# Tuning a minibinder against a bacterial glutaredoxin

Target, a bacterial glutaredoxin: MSTTHEKIDQIVKGHPVVLFMKGTAQFPMCGFSGRAIQILKACGVDKPHTVNVLEDDEIRQGIKDYANWPTIPQLYVKGEFIGGSDIMMEMYQSGELQPLLAA

Starting design, a 93-residue minibinder: ELFKLPKPVKNKEDIEYLRKMAKKKRKSEEEYEKLFKIFSKMLGIPVEELREMYRNNGSLNFFGEDDKEEIEYFKKEYGFSDEVIEILKEFGQ

Predicted structure:
């Protein structure tokens, strides 16, 4: 496990809701990251812990290896990888995402 | 419509419109609104969010040069062609 993986592991386990994204919650830099923020807002999560991968190339690449998932954004809830924006969209529509975030 | 999964544009008129707009340096408000509708159908992002992002950033920023893994995911999982990907990259700047 690399030092980057240890840092990611500490981040995802240290906060109940973590979103790795392009940009910030206030100023998303990618439409998919912006979509993820809006989904969280619709689920009642207005201030998730966000990590702007555009500021750290090692985290940007490391997060893809950490969960073996190729896209950004990536959502983690209670240390568990949930998915990217497309999975979040699907889970929100099905009603599966909301209870995970409310607990 | 709240959320839809991405899917490729197959409508011939929409594809031709995307090609035309990708070459055009300046676009009217009406031209942008039609683009937002096509992008919304293709990417599953509401028109209102696309309009707001464009207003705030001056671009939609879907794919850039460092998004190879993301691009391959969209091509494999949703069937996006290389042409559509290149068009989306053009509207990201």
């Amino acid at each position: 496990m690399s030092t980057t993986h240890e840092k990611i592991d500490q981040i995802v386990k240290g906060h109940p809701v973590v979103l790795f994204m392009k940009g910030t919650a206030q100023f998303p830099m990618c439409g998919f990251s912006g979509r993820a923020i809006q989904i969280l807002k619709a689920c009642g999560v207005d201030k998730p812990h966000t990590v702007n991968v555009l500021e750290d190339d090692e985290i940007r690449q490391g997060i893809k290896d950490y969960a073996n998932w190729p896209t950004i954004p990536q959502l983690y809830v209670k240390g568990e990888f949930i998915g990217g924006s497309d999975i979040m969209m699907e889970m929100y529509q099905s009603g599966e995402l909301q209870p995970l975030l409310a607990a | 419509e709240l959320f839809k999964l991405p899917k490729p544009v197959k409508n011939k008129e929409d594809i031709e419109y995307l090609r035309k707009m990708a070459k055009k340096k300046r676009k009217s408000e009406e031209e942008y609104e039609k683009l937002f509708k096509i992008f919304s159908k293709m990417l599953g992002i509401p028109v209102e969010e696309l309009r707001e992002m464009y207003r705030n950033n001056g671009s939609l920023n879907f794919f850039g040069e460092d998004d190879k893994e993301e691009i391959e995911y969209f091509k494999k999982e949703y069937g996006f062609s290389d042409e559509v990907i290149e068009i989306l990259k053009e509207f990201g700047q």

The site centres on target Phe32 and the stretch from Pro28 to Gly31, with binder Leu43, Ile45, Phe63 and Phe74 gathered around the Phe32 ring. On one flank, acidic binder side chains meet target Lys22, Arg60 and Lys64. On another, the binder's N-terminal loop lies across the target helices bearing Arg35 and Tyr92, while binder Tyr73 and Tyr78, on helix 4, hydrogen bond to target Asp86.

Every structure and binding verdict here comes from computation, with nothing measured. Each round alters the current lead, meaning the best design so far, and is compared with it.

## The acidic flank and the aromatics of helix 4

Round 1. Here is the call for L5Q, D67E, E69L and Y78W: predicted binding is sharply down. In the lead, binder Asp67 pairs with target Lys22 and Arg60, Glu69 pairs with target Lys64, and Leu5 and Tyr78 touch target Asp86. Leucine cannot form a salt bridge and tryptophan lacks tyrosine's hydroxyl, but the variant has no reliable pose to show what matters.

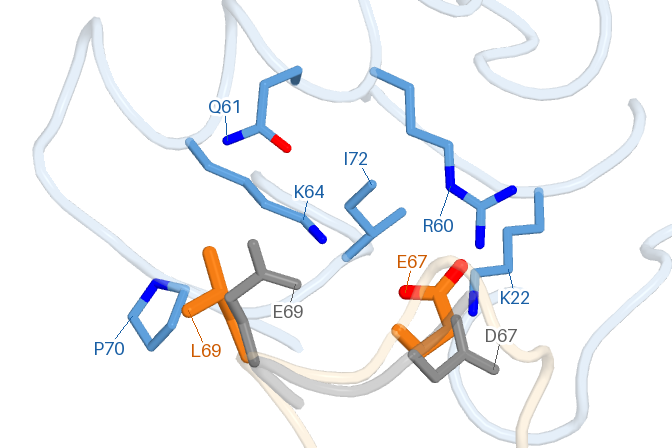
E69L and D67E on the earlier pose near target Lys22, Arg60 and Lys64, with old side chains gray, new ones orange and target residues blue. The close-ups each come from a single predicted structure, whose polar contacts are dashed; the discussion ignores those that don't recur across predictions.

Round 2. With F3V, D66N, Y73K and F74W in place, the binder is predicted to fall far behind the current lead. Binder Phe3 rests on target Arg35, Ile39 and Tyr92, Tyr73 covers target Trp69, Pro70 and Thr71, and Phe74 meets target Phe32; binder Asp66 is peripheral. Disturbing so much aromatic packing may be the cost, though the new contacts are uncertain.

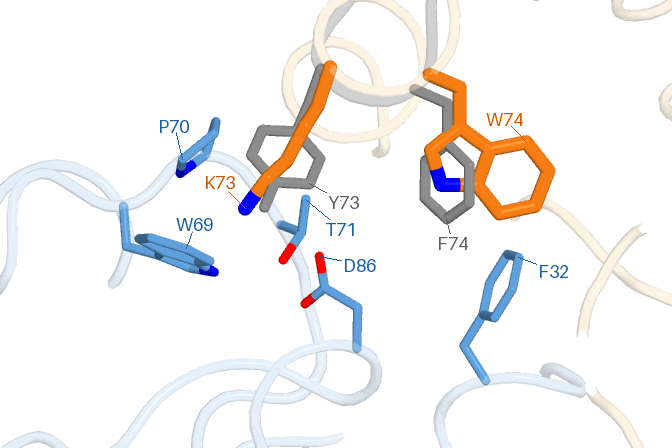
Y73K and F74W on the earlier pose, with target Phe32, Trp69, Pro70, Thr71 and Asp86.

## Around target Phe32

Round 3. In silico, G44Y should lower affinity greatly. Binder Gly44 only grazes target Arg35 and Met89, and the variant cannot be placed with confidence, so contacts explain little. The loop may need a backbone shape that glycine adopts more easily than tyrosine.

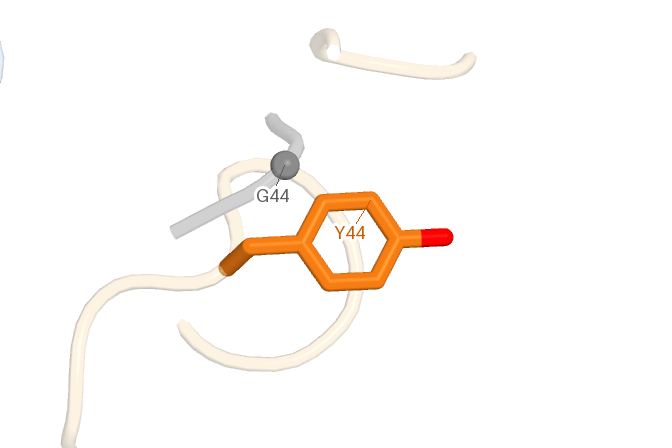
G44Y, with no target residue close enough to be drawn.

Round 4. Let's talk about I45K. It badly hurts predicted binding. Binder Ile45 sits in a loop against target Gly31 and Phe32, which offer no countercharge. The lysine variant finds no convincing pose, plausibly because burying a charge there is expensive.

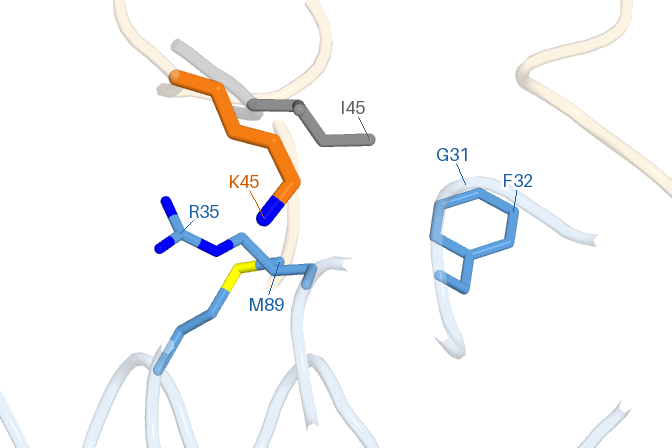
I45K on the earlier pose, with target Gly31, Phe32, Arg35 and Met89.

Round 5. Against the current lead, the variant with K4I, F63W, E70N and Y73H loses heavily on predicted affinity. Binder Lys4 hardly reaches the target, but Phe63 touches target Phe32, Glu70 bridges target Lys22 and Lys64, and Tyr73 bonds to target Asp86. Asparagine removes a charge and histidine shortens a ring's reach. Either could matter, though no dependable pose supports a choice.

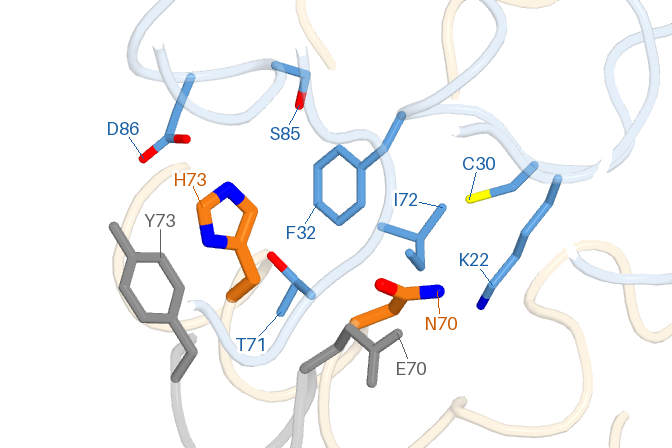
E70N and Y73H, with target Lys22, Phe32, Thr71 and Asp86.

Round 6. The call for L5K, L43M, F63I and E69I is that computed binding drops steeply. Binder Leu43 and Phe63 both line target Phe32, Leu5 touches target Asp86 and Glu90, and Glu69 pairs with target Lys64. The set alters nonpolar packing and removes an acid at once, and the uncertain model cannot separate those effects.

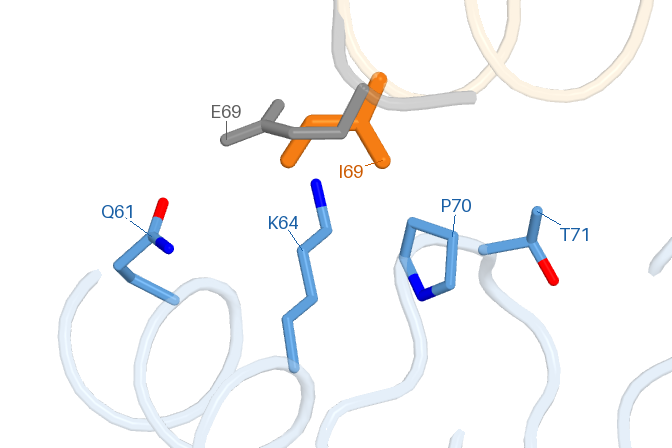
E69I on the earlier pose, with target Gln61, Lys64, Pro70 and Thr71.

## The basic patch and the central contacts

Round 7. With G64D in place, the binder is predicted to outperform the current lead, which is still the starting design. Binder Gly64 has no lasting target contact, whereas aspartate in this loop forms a salt bridge with target Arg60. An added acid facing a basic patch is a reasonable explanation.

Contacts shift elsewhere too. Target Arg35 gains a hydrogen bond from the backbone of binder Leu43 and loses its contacts with binder Leu2, Pro46 and Glu49. Glu49 now packs against target Gly34, and binder Asn61 makes a backbone hydrogen bond with target Gly31. G64D is carried forward.

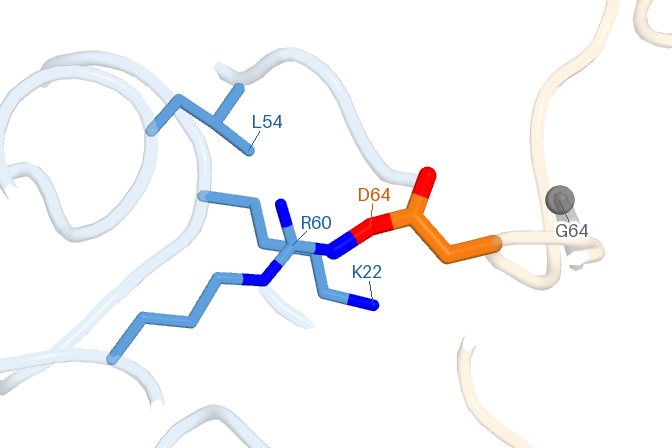
G64D, with target Lys22, Leu54 and Arg60.

Round 8. In silico, L43M should weaken binding substantially. Binder Leu43, on helix 2, lies against target Phe32 while its backbone bonds to target Arg35. Methionine is also nonpolar, but longer and more flexible. It may fit these particular surroundings poorly, although its placement is unresolved.

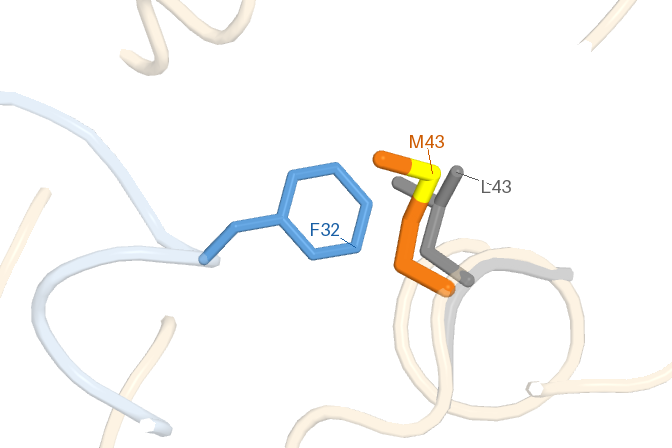
L43M on the earlier pose, beside target Phe32.

Round 9. Take F3Y, L43K, I45R and M53Q. Together they severely hurt predicted binding, leaving no trustworthy pose. In the lead, binder Phe3 touches target Gln93, while binder Leu43, Ile45 and Met53 cover target Cys30 through Phe32. Putting charged and polar groups on that nonpolar stretch is a likely problem, consistent with I45K.

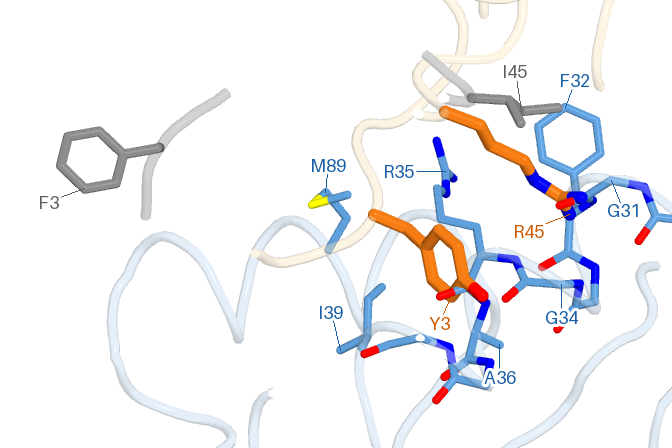
F3Y and I45R on the earlier pose, with target Gly31, Phe32, Arg35, Ile39 and Met89.

Round 10. Against the current lead, the L2V, E49R, E70G and Y78F variant loses by a wide margin on modelled affinity. Binder Leu2 has no steady partner and Glu49 touches target Gly34. Binder Glu70 pairs with target Lys22 and bonds to the backbone of target Ile72, which glycine's missing side chain would rule out. Phenylalanine likewise cannot keep Tyr78's hydrogen bond to target Asp86. Without a credible pose, these remain suspects.

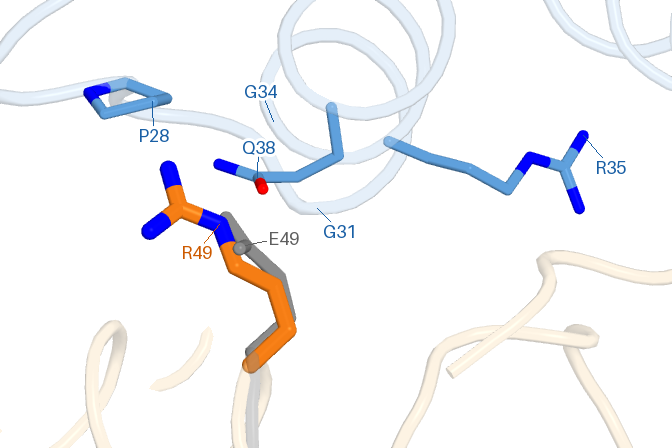
E49R on the earlier pose, with target Pro28, Gly31, Gly34, Arg35 and Gln38.

Round 11. For F62M, the call is that predicted binding is far down. Binder Phe62 only brushes target Cys30 and Phe32, and the variant's position is unclear, so direct contacts don't account for the drop. Perhaps the ring supports its own loop.

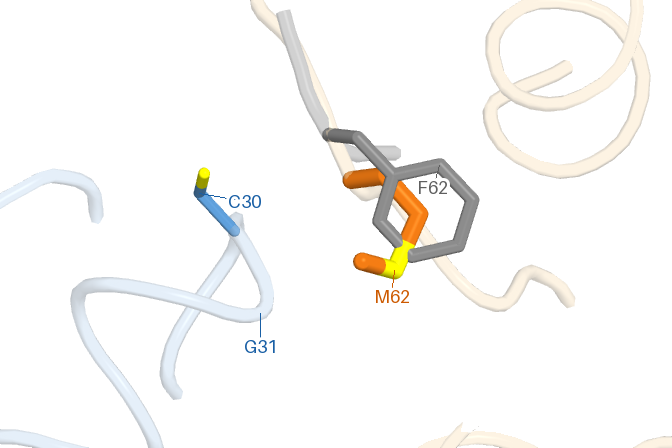
F62M, with target Cys30 and Gly31.

## Along helices 3 and 4

Round 12. With E69K in place, the binder is expected to underperform the current lead badly. Binder Glu69 lightly touches target Lys64 and Pro70; the lysine just reaches target Asp65 and Pro70, and binder Glu49 leaves target Gly34. These small shifts hardly explain the result. Reversing a charge near the target's basic patch might.

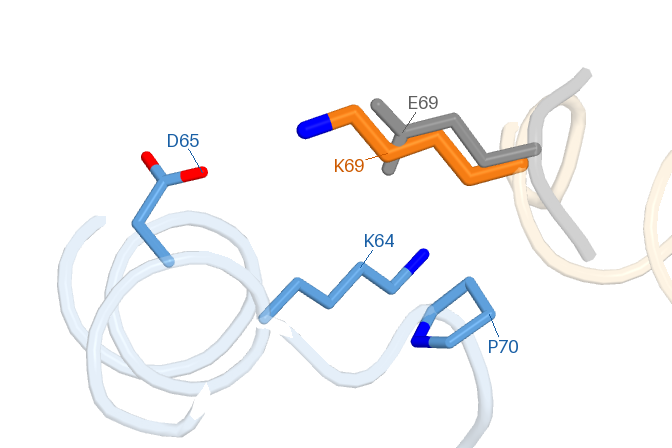
E69K, with target Lys64, Asp65 and Pro70.

Round 13. In silico, Y78L should cut affinity sharply. Binder Tyr78 both packs against target Asp86 and hydrogen bonds to it, and the leucine variant has no well-defined pose. This single change points to the tyrosine's value, without telling us whether the ring or the hydroxyl matters more.

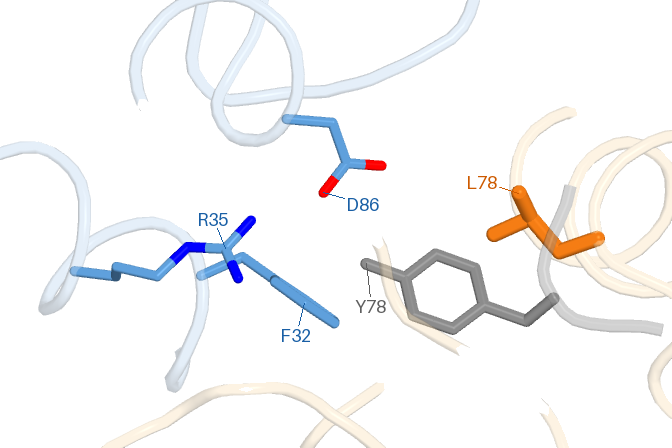
Y78L on the earlier pose, with target Phe32, Arg35 and Asp86.

Round 14. Consider F3S, N56I, E70W and F74Q. They do major harm to predicted binding. In the lead, binder Phe3, Asn56, Glu70 and Phe74 meet target Gln93, Phe27, Lys22 and Phe32, respectively. The new contacts cannot be read reliably, but replacing a paired acid with a bulky ring, and a central ring with an amide, could both contribute.

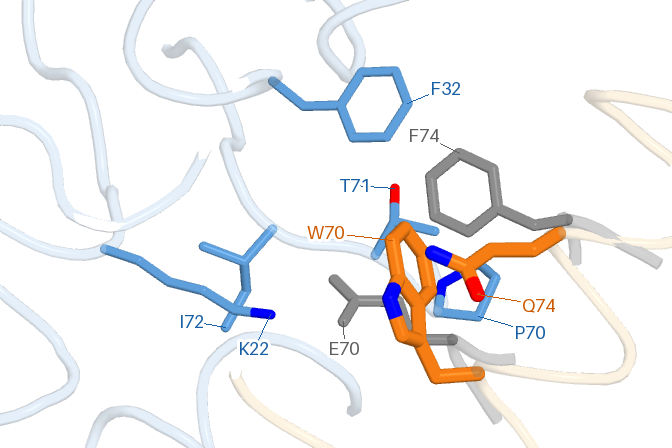
E70W and F74Q on the earlier pose, with target Lys22, Phe32, Thr71 and Ile72.

Round 15. Against the current lead, the L5K, L43M, M53V and F74Y variant wins on predicted affinity. Binder Tyr74 keeps the contact with target Phe32 and adds target Thr71, a neighbour suited to a ring with a polar tip. On helix 3, Val53 covers target Met29 and Cys30, where Met53 covered Cys30 and Gly31. Binder Met43 retains leucine's contacts, while Lys5 gives up packing on target Glu90 and only skims target Met89 and Gln93.

Binder Asn56 gains a hydrogen bond to the backbone of target Pro28, and binder Asn57 and Glu49 gain packing on target Met29 and Gln38, respectively. Binder Glu70 loses its bonds to target Lys22 and Ile72, and Asn61 its bond to target Gly31. All four changes are carried forward, with none individually credited. Since L43M fares so badly alone, its effect may depend on its neighbours.

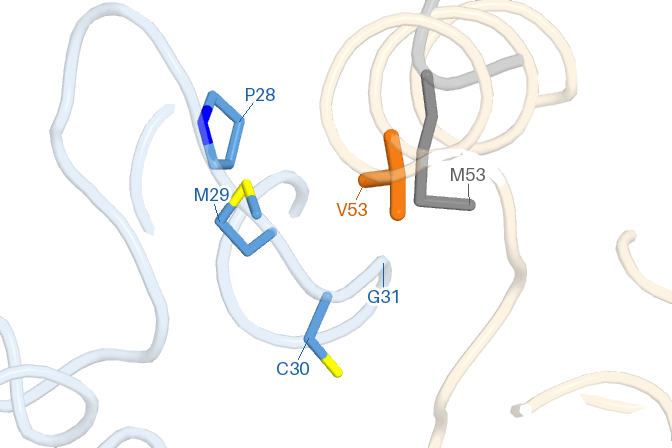
M53V, with target Pro28, Met29, Cys30 and Gly31.

## The rim of the interface

Round 16. Here is the call for F3Q, N56F, N57I and N61D: modelled binding falls a long way. Binder Phe3 now nestles among target Arg35, Gln38, Ile39, Met89 and Tyr92. Binder Asn56 and Asn57 lie along target Phe27 to Met29, while binder Asn61 is marginal. Losing the Phe3 ring and the Asn56 hydrogen bond are plausible costs, though the variant's pose is too uncertain to check.

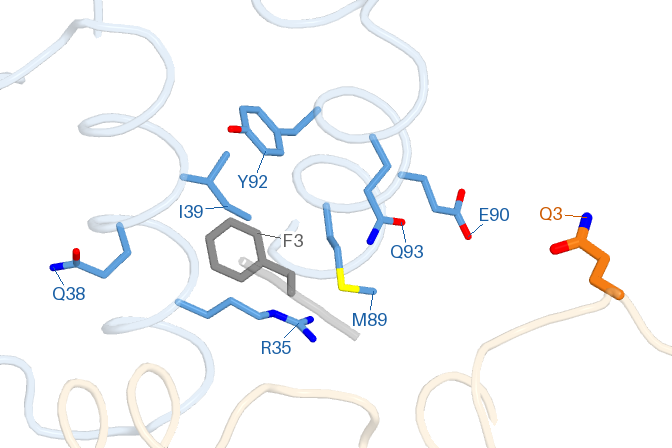
F3Q on the earlier pose, with target Arg35, Gln38, Ile39, Met89 and Tyr92.

Round 17. With K68E in place, the binder is predicted to trail the current lead by a lot. Neither side chain at this helix 4 position holds a target contact. Elsewhere, binder Phe62 and Tyr78 come off target Phe32, and Asp64 loses target Lys64, while binder Asp67 gains target Arg60 and Tyr73 gains packing on target Asp86. The effect looks indirect, and its cause is unclear.

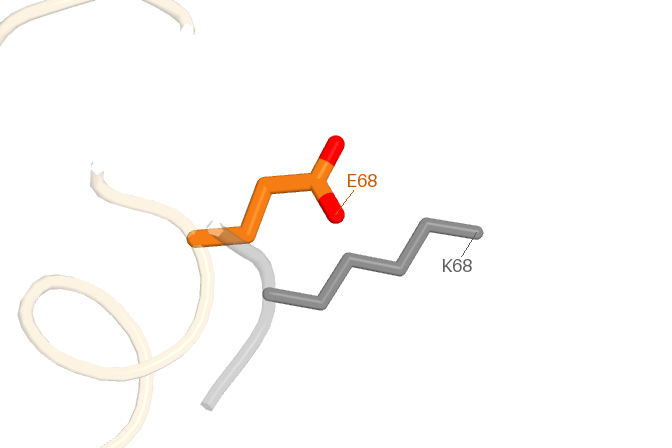
K68E, with no target residue near enough to be drawn.

Round 18. In silico, E49V should raise affinity. Binder Glu49, on helix 3, touches target Gly34 and Gln38 without a salt bridge; valine sits against target Gly31 and Gly34. Glycines leave the backbone exposed, so a compact nonpolar group may let the helix settle better. In keeping with that, binder Glu52 and Val53 gain packing on target Pro28, and Asn57 hydrogen bonds to the backbone of target Met29. The change is kept.

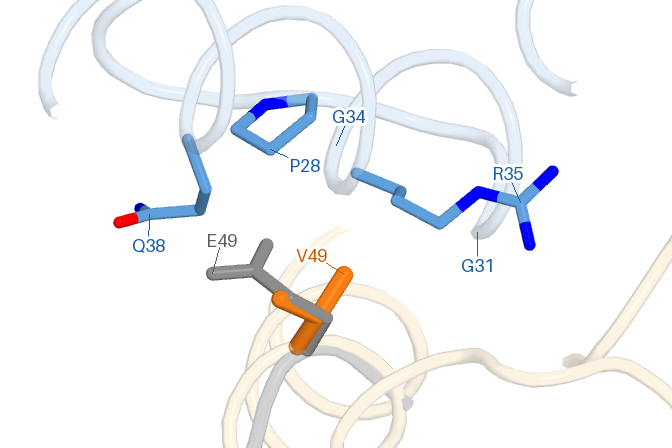
E49V, with target Pro28, Gly31, Gly34, Arg35 and Gln38.

## The whole interface

The best design carries L5K, L43M, E49V, M53V, G64D and F74Y. It is predicted to bind far better than the start, with a confidently modelled interface.

Its sequence: ELFKKPKPVKNKEDIEYLRKMAKKKRKSEEEYEKLFKIFSKMMGIPVEVLREVYRNNGSLNFFDEDDKEEIEYYKKEYGFSDEVIEILKEFGQ

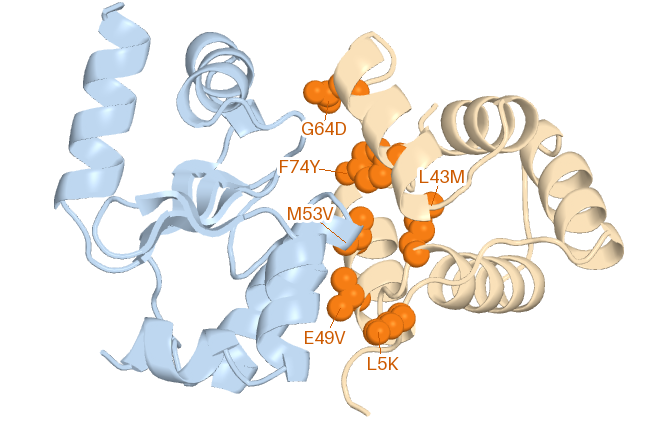
The final complex, with the target pale blue, the binder pale orange and side chains that differ from the start as orange spheres.

So what does this target want? The predictions favor a largely nonpolar collar around target Phe32, supplied here by binder Met43, Ile45, Phe62, Tyr74 and Tyr78. Beside it, they favor compact side chains at binder 49 and 53 against the target's Pro28 to Gly34 stretch, though only Val49 is tested alone. The amides of binder Asn56 and Asn57 bond to that stretch's backbone.

On the flanks, the models favor acids that actually reach target Lys22, Arg60 and Lys64: binder Asp64 most clearly, alongside Asp67 and Glu70. They also retain tyrosines at binder 73 and 78 for target Asp86, and binder Phe3 against target Ile39 and Tyr92.

The predictions argue against positive charge at binder 45 or 69, a bulky replacement for binder Gly44, and giving up the rings at binder 62 or 78. Adding acid indiscriminately is no shortcut, as K68E shows, and even a mild change such as L43M needs judging together with the residues around it.